Mutating a nanobody against a Corynebacterium RapZ C-terminal domain-containing protein

The starting design is a nanobody (VHH) that sits across helices and a strand of its target, a RapZ C-terminal domain-containing protein from Corynebacterium. All structures and binding effects here are computed, not measured.

Target: MITIISIGKKYDQPQPCDIHLDATEWPTPPPGHRKADGRHPAIQTSVLTRNPIIFEHLLLTAQFAQRLAQEQDQVTVVIECSEGIHRSVAGAEALLAYVTELGEEATVFHRDLGRRSA

Starting binder: QVQLQESGGGLVQAGGSLRLSCAASGNIDDVNSQGWYRQAPGKEREFVASILLLGFPIYADSVKGRFTISRDNAKNTVYLQMNSLKPEDTAVYYCAVLQSEDDRFYRSKRYWGQGTQVTVSS

This is the structural model for those sequences.
Amino acid sequence: MITIISIGKKYDQPQPCDIHLDATEWPTPPPGHRKADGRHPAIQTSVLTRNPIIFEHLLLTAQFAQRLAQEQDQVTVVIECSEGIHRSVAGAEALLAYVTELGEEATVFHRDLGRRSA
Amino acid sequence: QVQLQESGGGLVQAGGSLRLSCAASGNIDDVNSQGWYRQAPGKEREFVASILLLGFPIYADSVKGRFTISRDNAKNTVYLQMNSLKPEDTAVYYCAVLQSEDDRFYRSKRYWGQGTQVTVSS
């Protein structure tokens, strides 16, 4: 089982995890998309496609998570950005799709979605 | 619910080419990947190629350089161009989509097409 968690540095400390990605320096979405979060295709496009290294990093991360899942029952991946709404959420959605296409059972938890709107 | 319609399978000689199509319709809002798996007789279904929700292709090692996946987003249709076909590519090819939920905690759900037979003769 692979568990993928998106978080914001603004809030609680990260959970213990096997793999940690820092997405704080990834491209930010344009201001006109602030109501959407990283689950929205336009946000994912603006964050994930401007630098091909981000895509390659996510693919390699998925392959490593798959390899760890052969050695342990639980694999936890944390993806972190400043607020946990756009960049880390977009990365977690893509990573979920990747590990699932590699044949692994996986879940995603967007820890800090909804905390900004309160 | 999502519905998948496959086409383009058939019989071809080794070294030949085929193009598979998979049109997705119905509830397609939450599709985050669309691609192809295959199953040869007596074997387990295996991954072939997929396009993630941003147009990023991934391929099984056995097909890299020979197969090309592409998507027409306006038609919600994915194509698999299969070149330099080998007898070991003979299988039923299944279109598959991976759907997510509009929730902050979930597991992606996969839906399958009915399959199309590809037979490569030597």
């Amino acid at each position: 089982m692979i568990t993928i968690i998106s978080i914001g540095k603004k809030y609680d400390q990260p959970q213990p995890c096997d793999i940690h990605l820092d997405a704080t320096e990834w491209p930010t979405p344009p201001p006109g998309h602030r109501k959407a979060d990283g689950r929205h295709p336009a946000i994912q496009t603006s964050v994930l496609t401007r630098n091909p290294i981000i895509f390659e990093h996510l693919l390699l991360t998925a392959q490593f998570a798959q390899r760890l899942a052969q050695e342990q029952d639980q694999v936890t991946v944390v993806i972190e950005c400043s607020e946990g709404i756009h960049r880390s959420v977009a990365g977690a959605e893509a990573l979920l799709a990747y590990v699932t296409e590699l044949g692994e059972e996986a879940t995603v938890f967007h820890r800090d979605l909804g905390r900004r709107s309160a | 619910q999502v519905q998948l319609q496959e086409s383009g399978g058939g019989l071809v000689q080794a070294g030949g080419s085929l193009r598979l199509s998979c049109a997705a319709s119905g509830n397609i809002d939450d599709v985050n990947s669309q691609g192809w798996y295959r199953q040869a007789p007596g074997k387990e279904r295996e991954f072939v190629a997929s396009i993630l929700l941003l147009g990023f292709p991934i391929y099984a090692d056995s097909v890299k350089g020979r197969f090309t996946i592409s998507r027409d987003n306006a038609k919600n249709t994915v194509y698999l161009q299969m070149n330099s076909l080998k007898p070991e590519d003979t299988a039923v090819y299944y279109c598959a989509v991976l759907q997510s939920e509009d929730d902050r905690f979930y597991r992606s759900k996969r839906y399958w097409g009915q399959g199309t037979q590809v037979t490569v003769s030597s």

Numbering is sequential along each chain, with no antibody scheme. The binder's CDR2 lays hydrophobic side chains against the target's helices. CDR3 pairs its backbone with target V108 and H110 and reaches the loop residue R39 of the target. Binder S33, Y37 and R110 gather around target E101. Each mutant is made from, and compared with, the best design so far, called the parent.

The first mutant is N32I/R104H. Binder N32 grazes target E93 and A97, while binder R104 hydrogen-bonds to the backbone of target H110 and R111 and rests on target L113. Engineered into the parent, the pair is predicted to loosen binding greatly. No reliable pose emerges. Histidine may lack the reach for arginine's hydrogen bonds, but either mutation could be responsible.

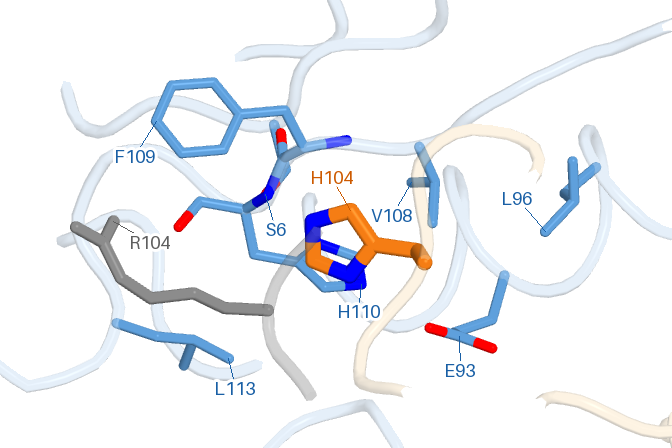
R104H laid onto the parent's pose near target F109, H110 and L113, with the old side chain gray, the new one orange and target residues blue. The close-ups each come from a single predicted structure, whose polar contacts are dashed; the description keeps to bonds found in a majority of the models.

N32R/F105L changes the same lightly engaged CDR1 position, along with a CDR3 ring that lies against target F109. What it does is sharply reduce predicted binding. The binder's placement becomes uncertain. Arginine may crowd the helix, or leucine may cover the target's ring poorly.

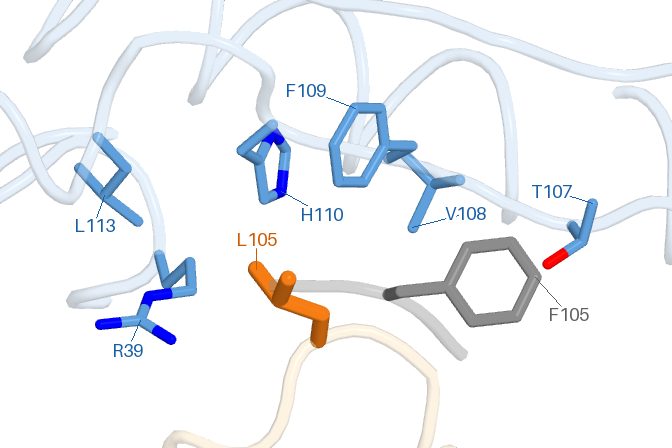
F105L beside target T107, V108 and F109.

The binder is altered by D102G/R104I, where D102 forms a salt bridge with target R39 and R104 holds the backbone of target H110 and R111. Its modelled grip is thereby loosened. There is no dependable structure, but neither new residue can supply the old polar side-chain contacts, a plausible cost.

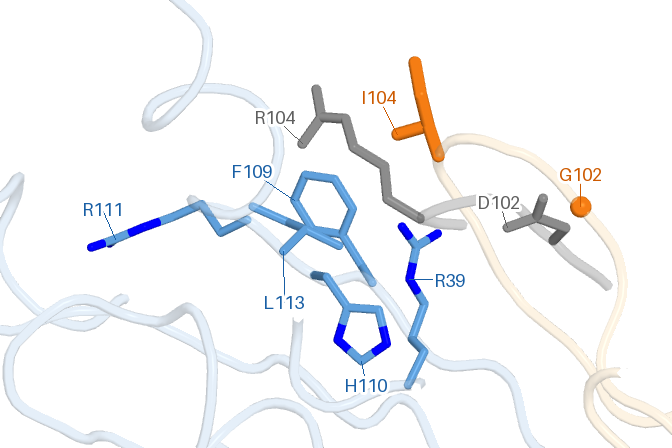
D102G and R104I with target R39, H110, R111 and L113.

In L53H/Y106K, the original leucine touches target Q44, and the tyrosine lies on target E93, L96 and V108, hydrogen-bonding to that glutamate. Carrying both mutations, the binder is severely impaired in predicted binding relative to the parent. Its pose is unresolved. Lysine could pair with the acid, but probably cannot replace a broad ring on the hydrophobic surface.

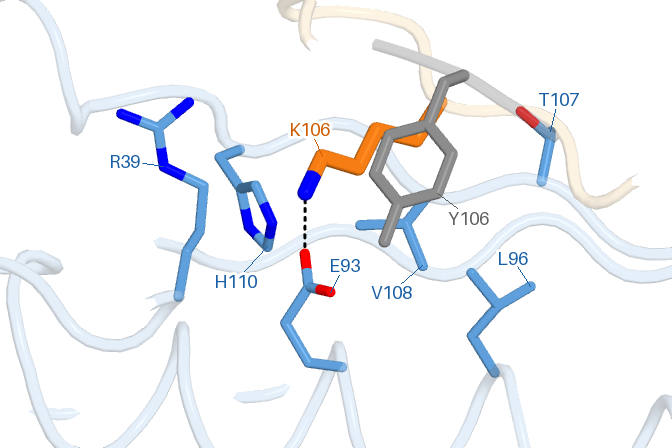
Y106K among target E93, L96 and V108.

L98A/S108T acts along one target helix, where binder L98 meets target A97 and T100, and binder S108 meets target L96. Built into the parent, these mutations greatly weaken computed binding. No trustworthy contacts can be read. Alanine may leave a gap, and branched threonine may fit poorly where serine sits.

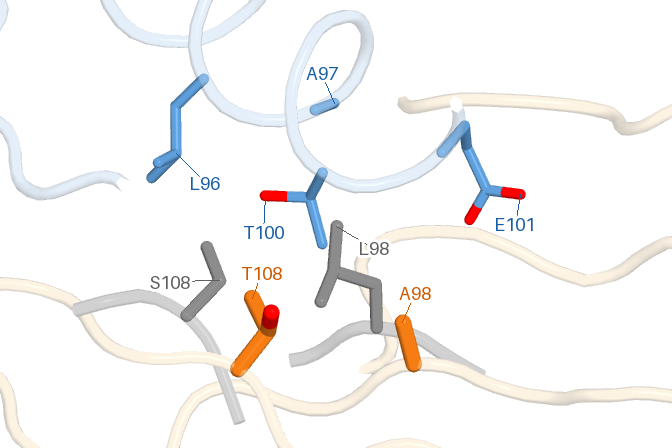
L98A and S108T against target L96, A97, T100 and E101.

L54N/R104E replaces a leucine nestled against target T45, L48 and T49, and the arginine bound to the backbone of target H110 and R111. Its effect is to cut predicted binding steeply. The model settles on no clear pose. Asparagine likely suits the leucine's patch poorly, and glutamate's side chain cannot donate hydrogen bonds to backbone carbonyls.

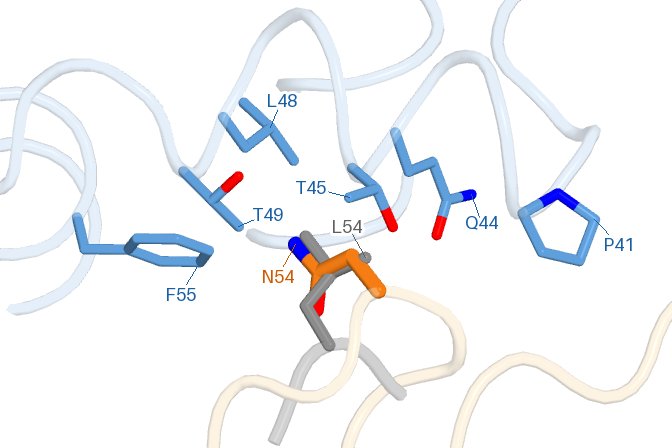
L54N near target T45, L48, T49 and F55.

CDR2 is altered by S50E/F56Y, where the serine skims target E101 and the phenylalanine leans on target F55. The predicted grip is thereby much loosened. With the pose in doubt, repulsion between glutamates and burial of a new hydroxyl are only possible explanations.

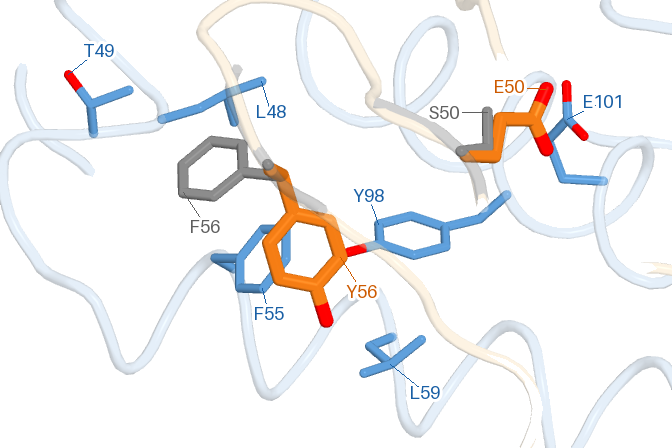
S50E and F56Y laid onto the parent's pose, with target F55, L59, Y98 and E101.

Y106T/R107K exchanges the tyrosine on target E93, L96 and V108, and an arginine that pairs with target E105 and touches target T107. With these mutations, the binder is expected to bind far less well than the parent. It finds no convincing placement. Lysine keeps the charge, so losing the ring seems the likelier cause, though this is not isolated.

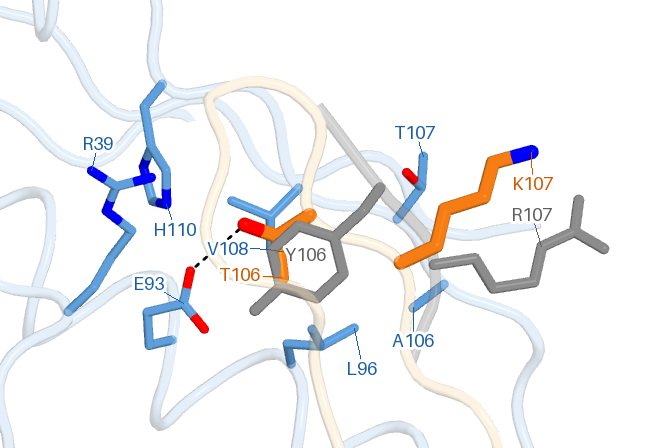
Y106T and R107K beside target E93, L96, T107 and V108.

R107T/S108A removes that same arginine from its salt bridge with target E105 and changes the serine against target L96. Introduced into the parent, the pair tightens predicted binding, and this mutant becomes the parent. Binder T107 hydrogen-bonds to target T107, binder A108 keeps the contact with target L96, and binder R104 gains packing against target H110. Threonine may suit the extended backbone, and alanine the nonpolar neighbour. Their contributions cannot be separated, but the salt bridge appears dispensable.

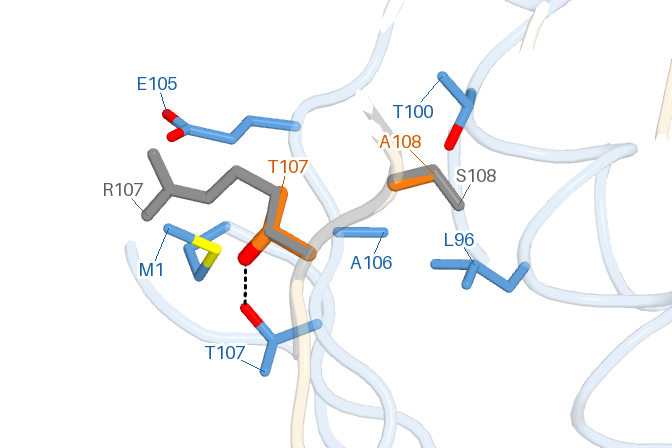
R107T and S108A with target L96, T100, E105 and T107.

In L53G/F105Y, the leucine being replaced only brushes target Q44, and the phenylalanine covers target T107 and F109. What the pair does is reduce modelled binding. Tyrosine keeps the ring's contacts, and glycine stays marginal. Despite gains elsewhere, including a hydrogen bond from binder N32 to target E93, binder L54 loses target L48 and T49. Glycine's flexibility may unsettle CDR2, although the added hydroxyl could also contribute.

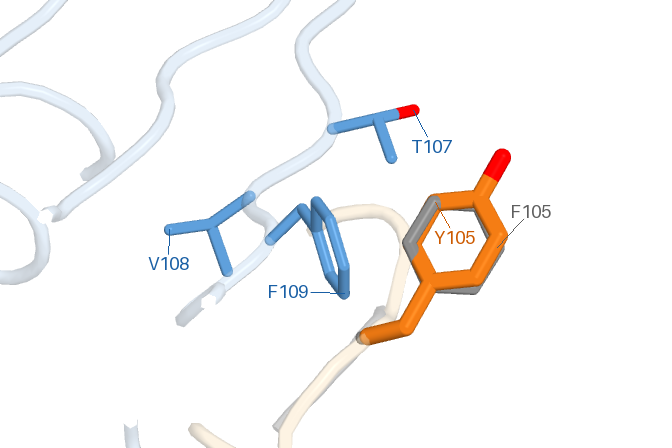
F105Y over target T107, V108 and F109.

CDR1 is altered by V31I/N32Q. The valine has no lasting target contact, and the asparagine just reaches target E93 and A97. The computed grip is tightened, and both mutations join R107T/S108A in the parent. Binder I31 still makes no steady contact, and Q32 only skirts target Q44, E93 and A97. Further off, binder R104 trades packing on target H110 for a hydrogen bond to the backbone of target L113. The local contacts do not explain the gain.

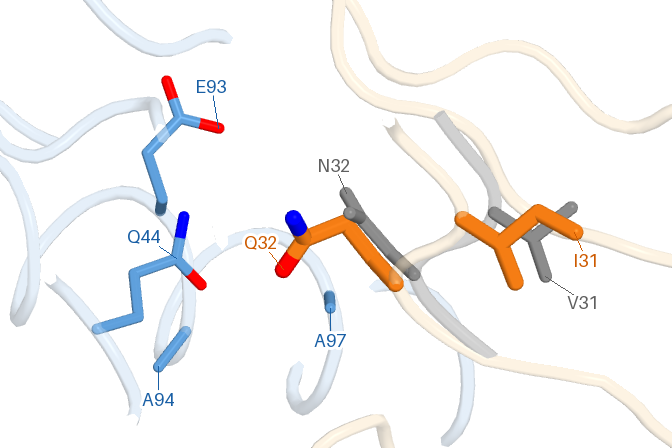
V31I and N32Q near target Q44, E93, A94 and A97.

S100R/R104I changes a serine at the edge of target E93 and the arginine now bonded to the backbone of target H110, R111 and L113. Carrying it, the binder is impaired in predicted binding. Binder R100 makes a salt bridge with target E93 but approaches the like charge of target R39. Binder I104 keeps the main-chain pairing and the packing on target L113, without arginine's side-chain hydrogen bonds. Those losses and the repulsion may outweigh the new bridge.

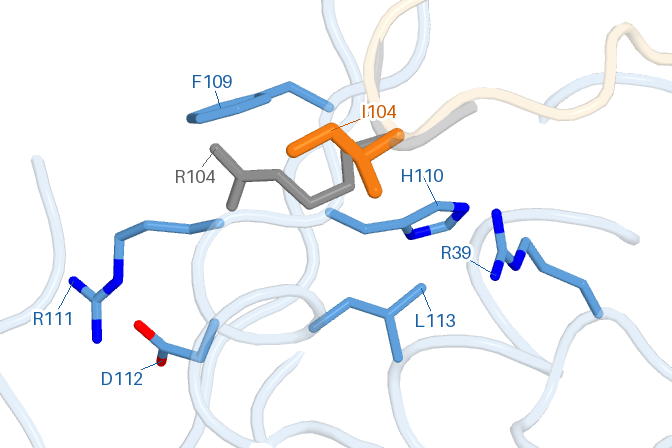
R104I beside target H110, R111, D112 and L113.

F105V/Y106A replaces adjacent rings, the first on target F109 and the second on target E93, L96 and V108. Placed in the parent, the mutations loosen modelled binding. Valine still touches target F109, but alanine retains only the backbone pairing with target V108. Binder S100 picks up target E93, while binder D103 releases target R39. The lost tyrosine packing is a likely cost.

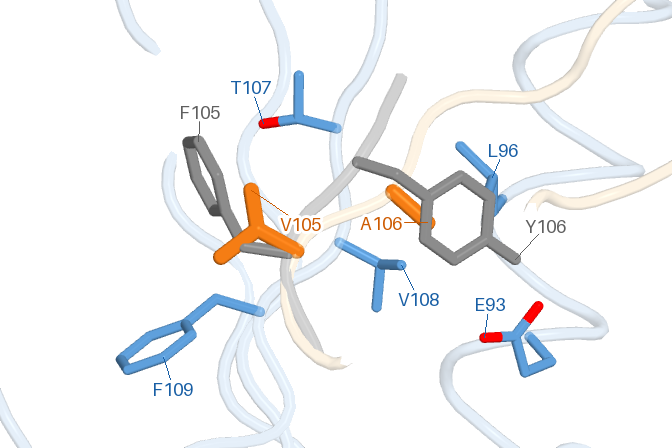
F105V and Y106A with target E93, L96, V108 and F109.

L98Y/Y106M swaps the leucine lying along target A97, T100 and E101, together with the tyrosine on target E93, L96 and V108. What this does is lower predicted binding drastically. No pose is secure. A ring at binder position 98 may be too bulky, and methionine offers neither tyrosine's flat face nor its hydroxyl.

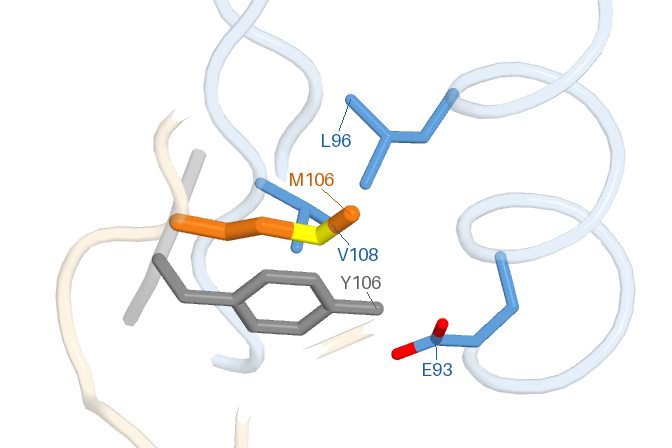
Y106M laid onto the parent's pose, near target E93, L96 and V108.

The binder is altered by I58R/Y106A, at an isoleucine touching target Y98 and the same CDR3 tyrosine. Its expected grip is thereby greatly loosened. Binder R58 forms a salt bridge with target E101 in place of the contact with target Y98, and binder A106 keeps only its backbone bond. The new charge pair apparently cannot repay hydrophobic packing lost at both sites.

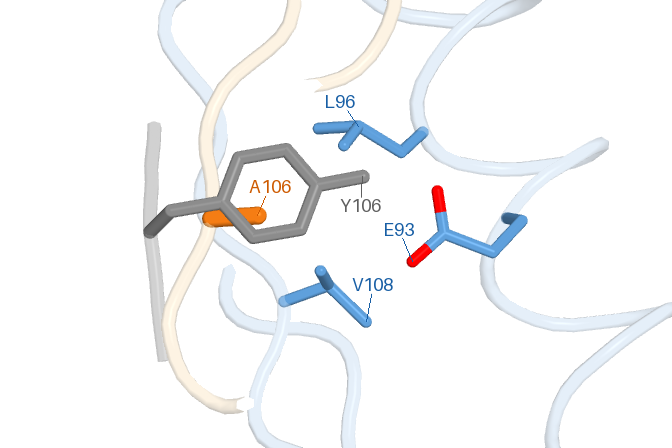
Y106A facing target E93, L96 and V108.

S100R/Y106A changes both the serine that grazes target E93 and the tyrosine hydrogen-bonded to it. Bearing this pair, the binder falls far below the parent in computed binding. Binder R100 again pairs with target E93 close to target R39, and binder D102 and D103 both lose hold of that arginine. Charge crowding may compound the loss of the ring.

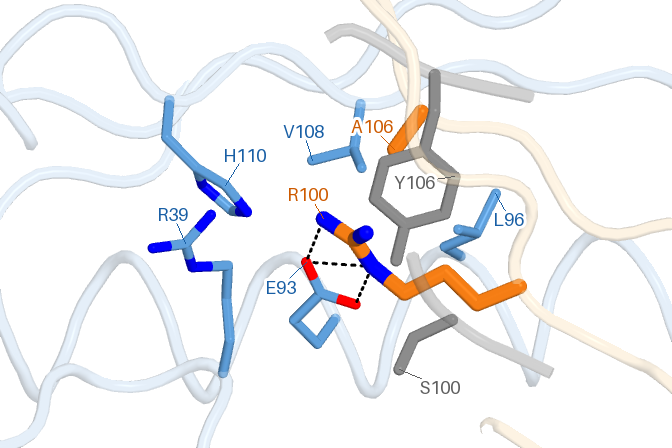
S100R and Y106A among target R39, E93, L96 and V108.

R104I/Y106A replaces the arginine reaching target H110, R111 and L113 and the tyrosine spanning target E93, L96 and V108. Engineered into the parent, it weakens predicted binding severely. Both positions keep their main-chain pairing but lose their side-chain hydrogen bonds, so backbone pairing alone seems insufficient. S100R and R104I each fare worse with Y106A than with one another, suggesting that Y106A is the costliest of the three.

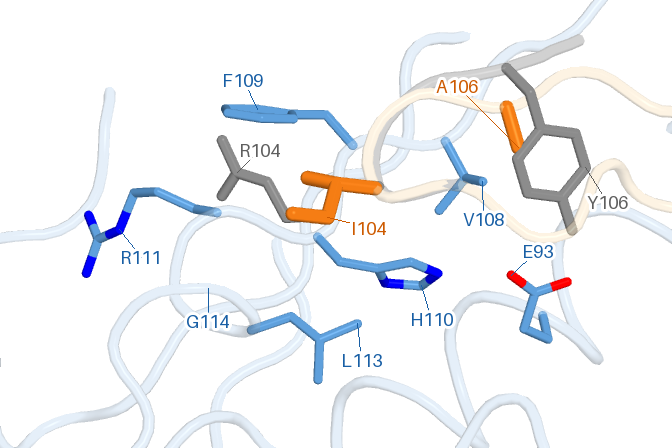
R104I and Y106A with target E93, V108, H110, R111 and L113.

In L53M/I58Y, the parent's leucine rests on target P41 and its isoleucine on target Y98. The effect is a large drop in modelled binding. Methionine makes no stable contact, and tyrosine lies against target L59 and L102 instead, while binder F56 loses target L59 and gains target T49. The larger ring may displace its neighbour and disturb the fit of CDR2, though methionine may share the blame.

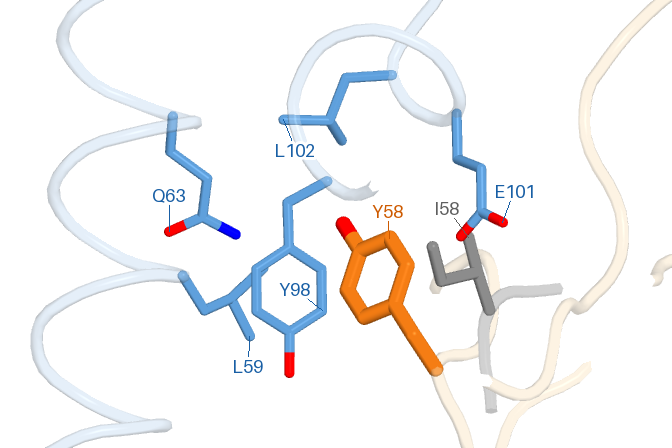
I58Y near target L59, Y98, E101 and L102.

The best design overall is V31I/N32Q/R107T/S108A. It is predicted to bind far better than the starting design, with moderate confidence in the modelled interface.

Final binder: QVQLQESGGGLVQAGGSLRLSCAASGNIDDIQSQGWYRQAPGKEREFVASILLLGFPIYADSVKGRFTISRDNAKNTVYLQMNSLKPEDTAVYYCAVLQSEDDRFYTAKRYWGQGTQVTVSS

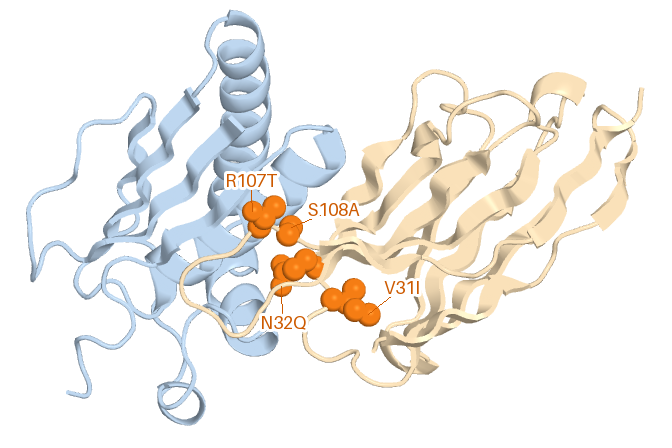
The whole final complex, with the target pale blue, the binder pale orange and the side chains of V31I, N32Q, R107T and S108A as orange spheres.

The predictions favor a CDR3 that pairs with the target strand at V108 and H110 and adds well-matched side chains. The strongest case is for tyrosine at binder 106, with its ring on target L96 and V108 and a hydrogen bond to target E93, followed by arginine at binder 104, donating to the target's backbone. Every mutant replacing either does worse, though always with a second mutation present. The favored loop also keeps D102 against target R39, F105 on target F109 and L98 on the helix, and has compact threonine and alanine at 107 and 108.

Elsewhere, the predictions favor hydrophobic binder residues L52, L53, L54, F56 and I58 against the helices, binder S33 and R110 as polar partners for target E101, and I31 with Q32 in CDR1, for reasons that remain unclear. They argue against adding polarity or bulk to the CDR2 patch, resizing binder L98, placing positive charge beside target R39, or giving up fitted packing for a new salt bridge.